Scientist: The target is the Bsr6656 protein: MLVIINGEQREVASVSVDALLSELDYEGTHFAIALNYDVVPKSRWAETSLKAGDEIEIITPRQGG

The starting antibody Fv is: VH: EVQLVQSGAEVKKPGSSVKVSCKASGGSFSSYAISWVRQAPGQGLEWMGAIEVKRGTTNYAQKFQGRVTITADESTSTAYMELSSLRSEDTAVYYCARVVPGSNPLDYWGQGTLVTVSS VL: NFMLTQPHSVSESPGKTVTISCTRSSGDIGDDDVQWYQQRPGSAPTTVIYEDNKRPSGVPDRFSGSIDSSSNSASLTISGLKTEDEADYYCQSFDTSLIEDIFGGGTKLTVL

The predicted pose of the binder on its target:
């Protein structure tokens, strides 16, 4: 299904937020997840379902250097 | 096995800066995230910020924003924390520690670096 | 943003059980994982609990962690207390609104 991640369209197989992070091989620290402009706490990542057209923001700190 | 070895103790004057190093051995440094945590004498632990080495992404606690700079040098497997405009209340032991992705626990800690700020 | 509040000190006799509380001031304690660190005098901290209730390799199973939603708190429980458990203990969680790690104020455990 097609979703938007940090403003870019991507084809993904995952149906939950935690599965999406695994599919992306995301190894970040100190980040937050928003789904359609609502912050999703880590405790809810596995139960939070994704739909086509969903907008996911991986909120990270500003890059250093 | 991962080890983090920090630079030696420093004595600084108010208004100056300090830069503490944290040299990693074991594992792949490029995959590390490193937090800096300080502890004033007789006080608790205070998170200052972190860096993800691979991406160069830094995050600073609001309290230290504008005074702290965290960097990493992959060629030497060394992370750095620089604290500017030092005050007497910045006297503390400064720790580096490796951050585990996901829940952010600190699984390996450096030995600590005492920074004393005195006039 | 939130604070994590711990008792200043706790004490108990060898062989007994102690529980150290960590109360979150706002939001839900269950939203983000809680870690626990042990710091013996003169030493760097070490992790004794991560992800609320998991033990790193080498940490004895007499250390356990739990979450209580009704009191909005995490707890570190140490059973079969030994004199070597005398240390400072810190809880830690993550504040998603600030993108910051938050430590509790620390608890001095005395084993009498």
């Amino acid at each position: 299904m097609l979703v938007i991640i940090n403003g870019e369209q991507r084809e993904v197989a995952s149906v939950s937020v935690d599965a999406l992070l695994s599919e992306l091989d995301y190894e970040g620290t100190h980040f937050a997840i928003a789904l359609n402009y609502d912050v999703v706490p880590k405790s809810r990542w596995a139960e939070t379902s994704l739909k086509a057209g969903d907008e996911i923001e991986i909120i990270t700190p500003r890059q250093g250097g | 096995e991962v080890q983090l070895v920090q630079s030696g103790a420093e004595v600084k004057k108010p208004g100056s800066s300090v830069k503490v190093s944290c040299k990693a051995s074991g594992g792949s440094f490029s995959s590390y995230a490193i937090s800096w945590v300080r502890q004033a004498p007789g006080q608790g632990l205070e998170w200052m910020g972190a860096i993800e080495v691979k991406r160069g992404t830094t995050n600073y606690a609001q309290k230290f924003q504008g005074r702290v700079t965290i960097t990493a040098d992959e060629s030497t497997s060394t992370a750095y924390m620089e604290l500017s405009s030092l005050r007497s209340e910045d006297t503390a032991v400064y720790y580096c520690a490796r951050v585990v992705p996901g829940s952010n626990p600190l699984d390996y800690w450096g030995q600590g670096t005492l920074v004393t700020v005195s006039s | 943003n939130f604070m994590l509040t711990q008792p200043h000190s706790v004490s108990e006799s060898p062989g007994k059980t102690v529980t150290i509380s960590c109360t979150r001031s706002s939001g839900d304690i269950g939203d983000d994982d809680v870690q626990w660190y042990q710091q013996r005098p003169g030493s760097a901290p070490t992790t004794v609990i991560y992800e609320d209730n998991k033990r790193p390799s080498g940490v004895p199973d007499r250390f356990s962690g739990s979450i209580d939603s009704s009191s909005n708190s995490a707890s570190l429980t140490i059973s079969g207390l030994k004199t070597e458990d005398e240390a400072d203990y810190y809880c830690q969680s993550f504040d998603t609104s600030l993108i910051e790690d938050i430590f509790g104020g620390g608890t001095k455990l005395t084993v009498l």

Colleague: All the structures and outcomes here are model predictions, and none has been checked by experiment.

Scientist: Numbering each chain sequentially, what does light F94H do?

Colleague: Predicted affinity falls sharply. In CDR-L3, the phenylalanine rests against target H30 and F31, whereas the histidine candidate cannot be placed with confidence. A smaller, more polar ring probably makes a poorer partner for those aromatic side chains.

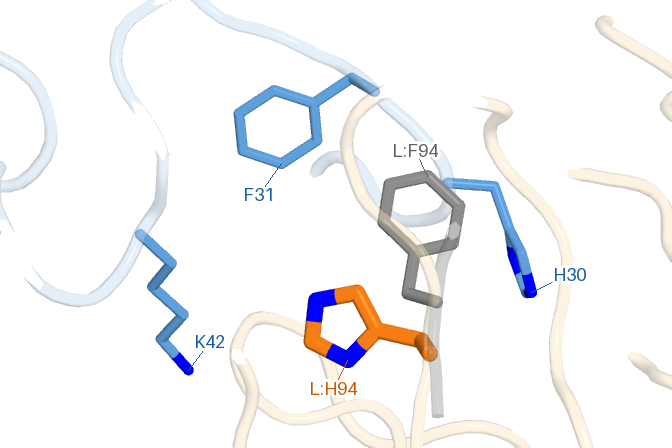
Light F94H near target H30, F31 and K42, with the old side chain gray, the new one orange and target residues blue. Here and below, any dashes link polar atoms that lie close in one sampled model; the text goes by what most predictions agree on, which may be fewer bonds.

Scientist: What about heavy R55G?

Colleague: Predicted affinity hardly moves, so the arginine stays. From CDR-H2 it touches and hydrogen-bonds to target Y26, while glycine only grazes target Q63. That interaction with the tyrosine seems to add little here.

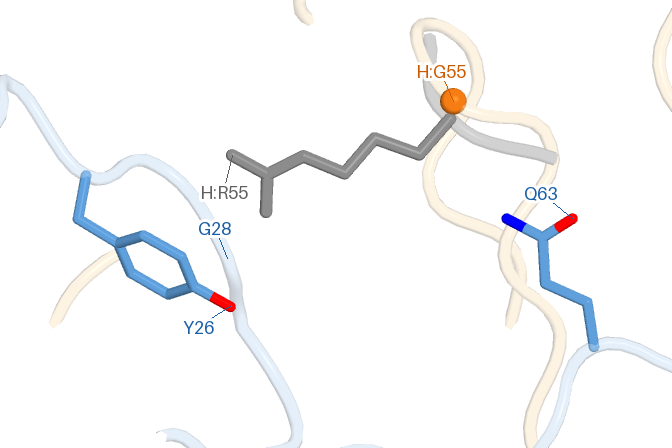
Heavy R55G with target Y26, G28 and Q63.

Scientist: And light D101Q?

Colleague: This candidate is predicted to bind far more weakly. The CDR-L3 aspartate lies against target H30 and hydrogen-bonds to it, and glutamine yields no reliable arrangement. The histidine may prefer a short, negatively charged partner to a longer, neutral one.

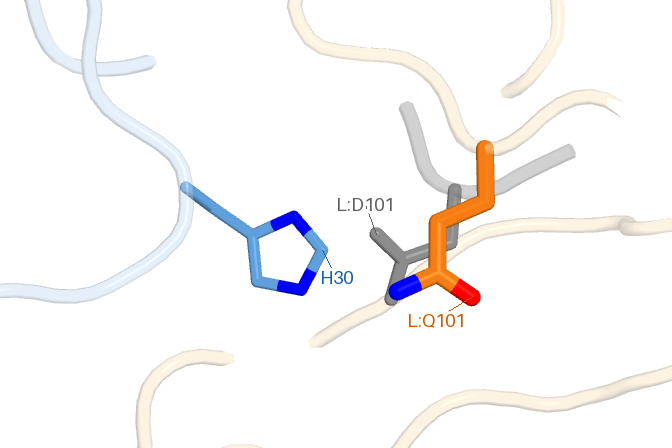
Light D101Q with target H30.

Scientist: How does heavy V99S fare?

Colleague: Predicted affinity falls. This CDR-H3 valine nestles against target T29 and H30. The serine complex is too uncertain to describe, but a small polar side chain would plausibly cover those residues less well.

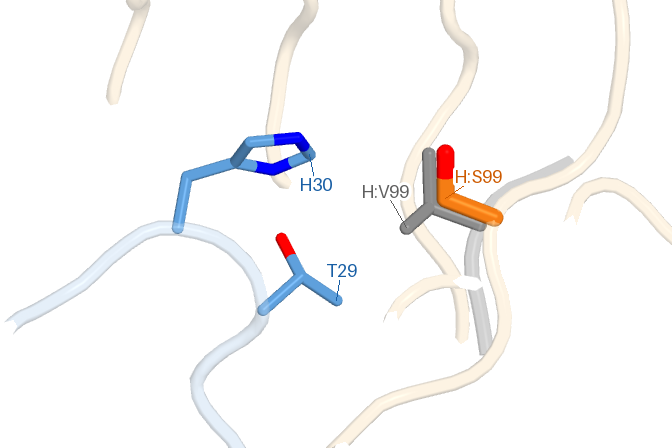
Heavy V99S with target T29 and H30.

Scientist: What happens with heavy E52R?

Colleague: There is a large fall in predicted affinity. The glutamate in CDR-H2 contacts target G28 and hydrogen-bonds to both the backbone and side chain of target T29. Arginine gives no trustworthy structure; its greater length, opposite charge or inability to accept those bonds could each be responsible.

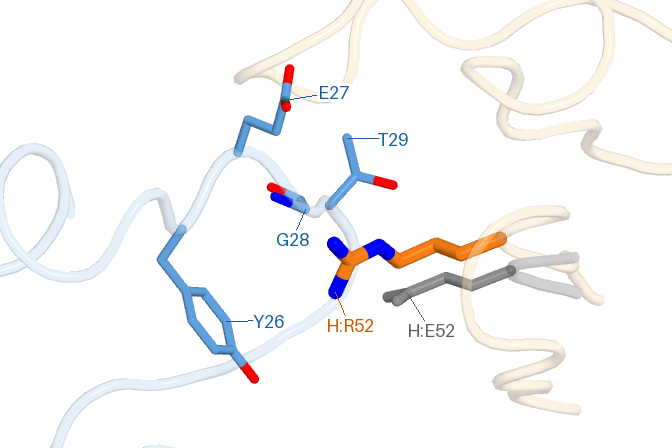
Heavy E52R with target Y26, E27, G28 and T29.

Scientist: And heavy T57R?

Colleague: Predicted affinity rises, making this the best design so far. The CDR-H2 threonine only brushes target R62, but arginine reaches target T60 and hydrogen-bonds to the backbone of target T29. Elsewhere, heavy G102 gains a backbone-to-backbone bond with target G28, while heavy E52 loses its bond to the target T29 side chain. A long hydrogen-bond donor appears to span a gap that threonine cannot.

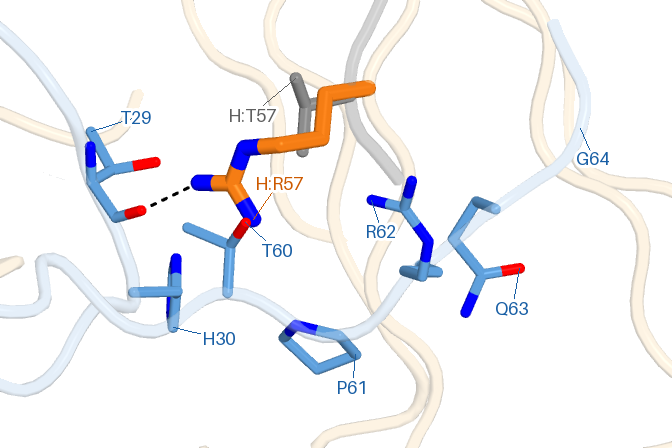
Heavy T57R with target T29, H30 and T60 through G64.

Scientist: With that arginine kept, what does heavy N104L do?

Colleague: Binding is predicted to be much weaker. In the best design so far, this CDR-H3 asparagine sits against target H30 and hydrogen-bonds to its backbone. The leucine candidate has no dependable placement. Its side chain cannot form that bond, which may explain the loss.

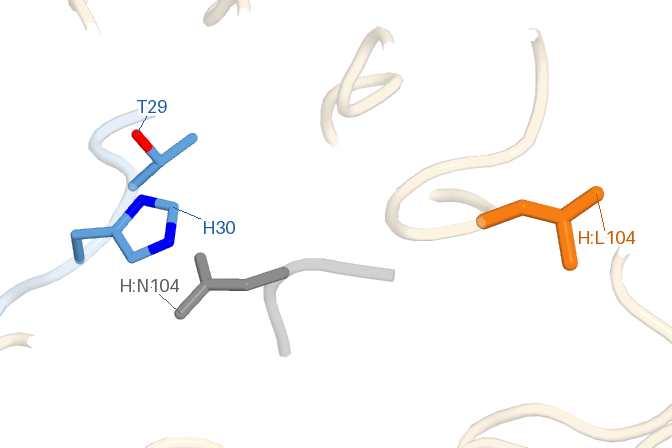
Heavy N104L laid onto the earlier design's pose, with target T29 and H30.

Scientist: What about heavy N104P?

Colleague: Predicted affinity again falls steeply, and the binding geometry is unresolved. Proline also lacks the amide that bonds to target H30, and its ring may distort the loop. The asparagine stays.

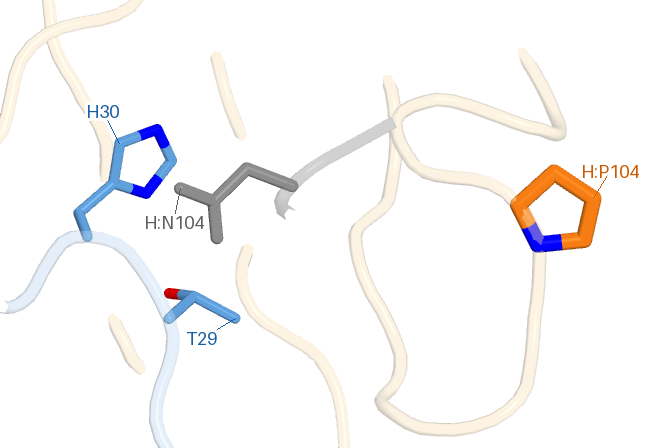
Heavy N104P laid onto the earlier design's pose, with target T29 and H30.

Scientist: How does light I99L fare?

Colleague: It is predicted to bind more tightly and is carried forward. Isoleucine in CDR-L3 touches target H30, A32 and P61, while leucine meets target F31, I59, T60 and P61. Light T96 picks up target A32, although light D31 loses a backbone hydrogen bond to target S43. Isoleucine and leucine are the same size, so the gain probably comes from shape: branching farther from the backbone seems to suit this largely nonpolar patch.

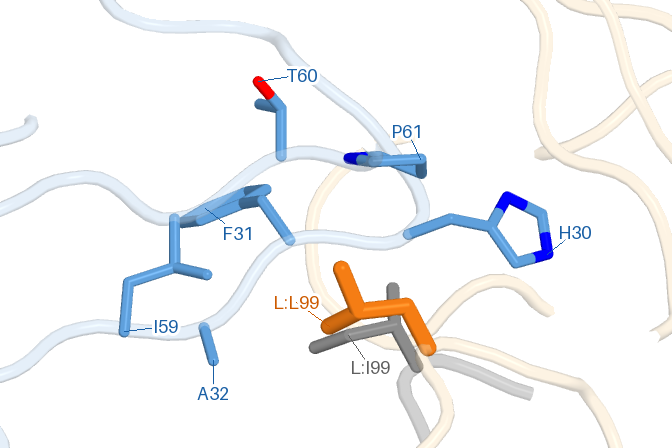
Light I99L with target H30, F31, A32, I59, T60 and P61.

Scientist: What happens with heavy G102L?

Colleague: Predicted affinity rises, and the mutation joins the best design so far. This CDR-H3 position keeps its backbone bond with target G28 and now has a side chain to lay against target Y26 and F31. Light D33 also gains packing against target K42. Covering aromatic surface that glycine leaves open is a likely source of the benefit.

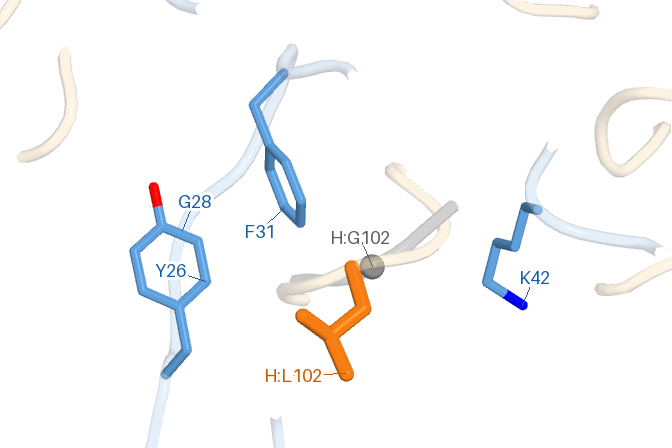
Heavy G102L with target Y26, G28, F31 and K42.

Scientist: And heavy L102M?

Colleague: Predicted affinity is about level, so leucine remains. Methionine preserves the bond with target G28 and the contact with F31, trading target Y26 for L21 and E27. Heavy R55 gains a bond to the target E27 backbone, and light D31 a salt bridge with target R44. However, target H30 loses its backbone bond with heavy N59 and its packing against light D101. These changes may simply cancel.

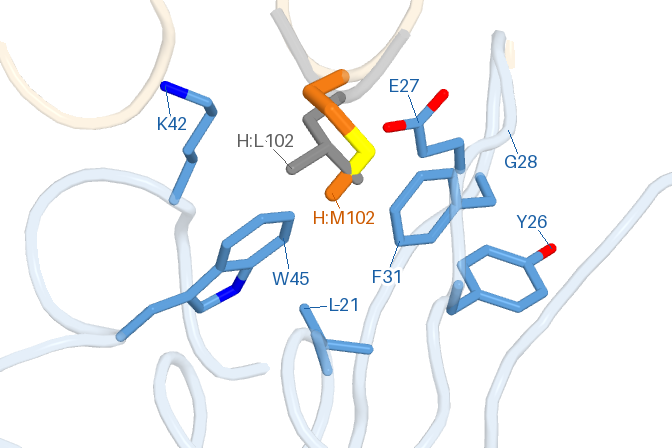
Heavy L102M with target L21, Y26, E27, G28 and F31.

Scientist: What does heavy A33G do?

Colleague: Tighter binding is predicted, and the glycine is kept. The CDR-H1 alanine presses against target T29, which glycine scarcely reaches. Other residues gain contacts: heavy E52 with target G28, heavy R55 with target Y26, and heavy P101 with target T29. Meanwhile, packing is lost between heavy L102 and target Y26, and between light D33 and target K42. Removing the methyl group may let neighbouring loops settle around the target.

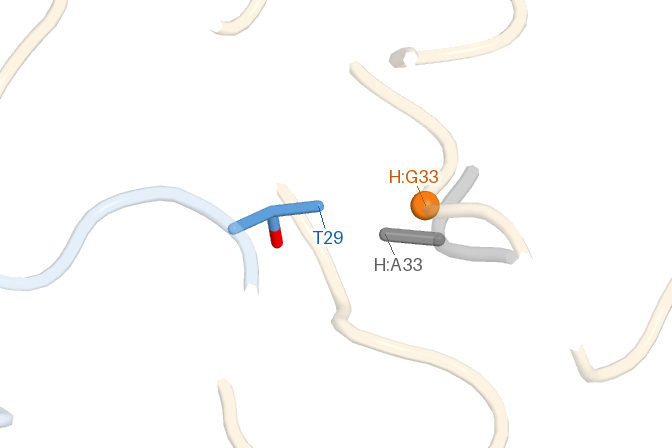
Heavy A33G with target T29.

Scientist: How does heavy N104P fare on this background?

Colleague: It is predicted to bind far more weakly. Asparagine's contact and backbone bond with target H30 disappear, and proline merely skims target K42. Heavy R55, heavy P101 and light T96 also lose their contacts with target Y26, T29 and A32, respectively. The intervening mutations apparently leave the asparagine just as necessary.

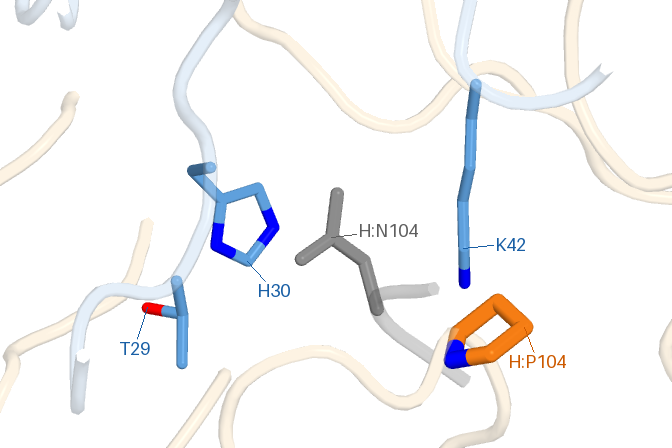
Heavy N104P with target T29, H30 and K42.

Scientist: What about heavy V99T?

Colleague: Predicted affinity is essentially unchanged, and valine stays. Both side chains fit against target T29 and H30. Threonine shares valine's branched shape, which serine lacks, suggesting that filling the space matters more here than being strictly nonpolar.

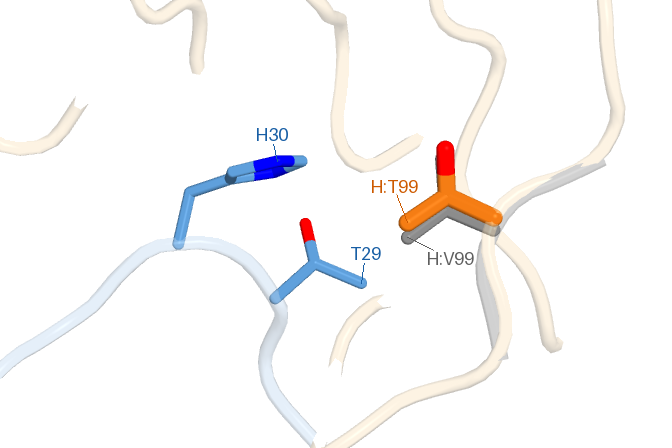
Heavy V99T with target T29 and H30.

Scientist: And light D31P?

Colleague: Predicted affinity falls. The CDR-L1 aspartate leans on target P41, and its backbone pairs with the backbones of target K42 and S43. Proline keeps the P41 contact and a bond to the S43 side chain but loses that pairing, probably because it has no backbone NH and constrains the loop. Light G30 also loses its bond to target S43, and light T96 and D101 their packing against target A32 and H30. A new contact between heavy L102 and target W45 does not appear to compensate.

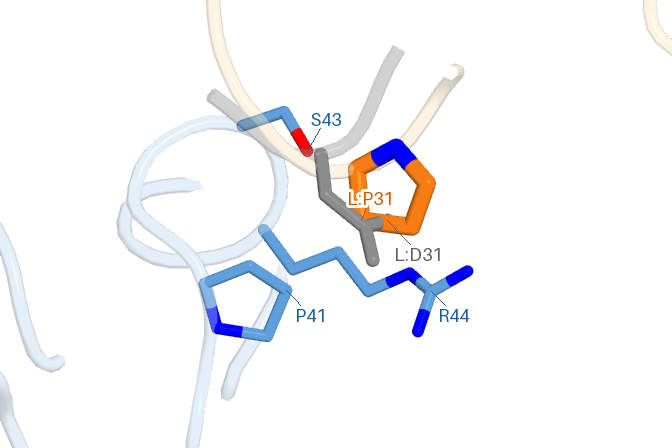
Light D31P with target P41, S43 and R44.

Scientist: What happens with heavy S103M?

Colleague: The candidate is predicted to bind more weakly, so serine is retained. Methionine lies against target K42, which this CDR-H3 serine only just reaches. Heavy L102 and light D33 regain packing against target Y26 and K42, but heavy R55 loses target Y26 and heavy P101 loses target T29. This reverses much of the shift seen with heavy A33G, so the added bulk may undo that fit.

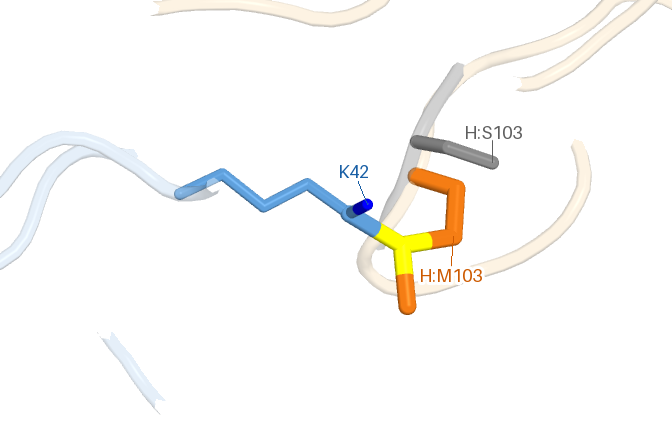
Heavy S103M with target K42.

Scientist: Which design comes out best overall?

Colleague: The one combining heavy A33G, T57R and G102L with light I99L, which is predicted to bind far more tightly than the start and has a confidently modelled interface. Its sequence is: VH: EVQLVQSGAEVKKPGSSVKVSCKASGGSFSSYGISWVRQAPGQGLEWMGAIEVKRGRTNYAQKFQGRVTITADESTSTAYMELSSLRSEDTAVYYCARVVPLSNPLDYWGQGTLVTVSS VL: NFMLTQPHSVSESPGKTVTISCTRSSGDIGDDDVQWYQQRPGSAPTTVIYEDNKRPSGVPDRFSGSIDSSSNSASLTISGLKTEDEADYYCQSFDTSLLEDIFGGGTKLTVL

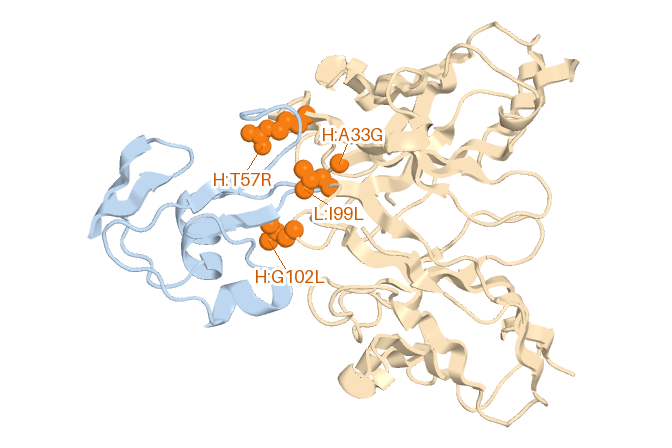
The whole final complex, with the target pale blue, the binder pale orange and side chains that differ from the start as orange spheres.

Scientist: So what does this target want from a binder?

Colleague: The predictions favor a close fit around the target loop from Y26 to F31, especially H30. That means an aromatic phenylalanine at light 94, a short acidic aspartate at light 101, a hydrogen-bonding asparagine at heavy 104, and a branched valine or threonine at heavy 99. Glutamate is preferred over arginine at heavy 52, beside target G28.

Around that core, they favor leucine or methionine at heavy 102 against target F31, leucine at light 99 against target F31 and I59 through P61, and the room left by glycine at heavy 33. Heavy 57 benefits from a long arginine, which in the final complex hydrogen-bonds to target Y26 and contacts T60 and G65. Light 31 does best with a backbone able to pair with target K42 and S43.

They argue against histidine at light 94, glutamine at light 101, serine at heavy 99, leucine or proline at heavy 104, proline at light 31 and methionine at heavy 103. An added contact seems to help only when it costs little across the rest of the interface.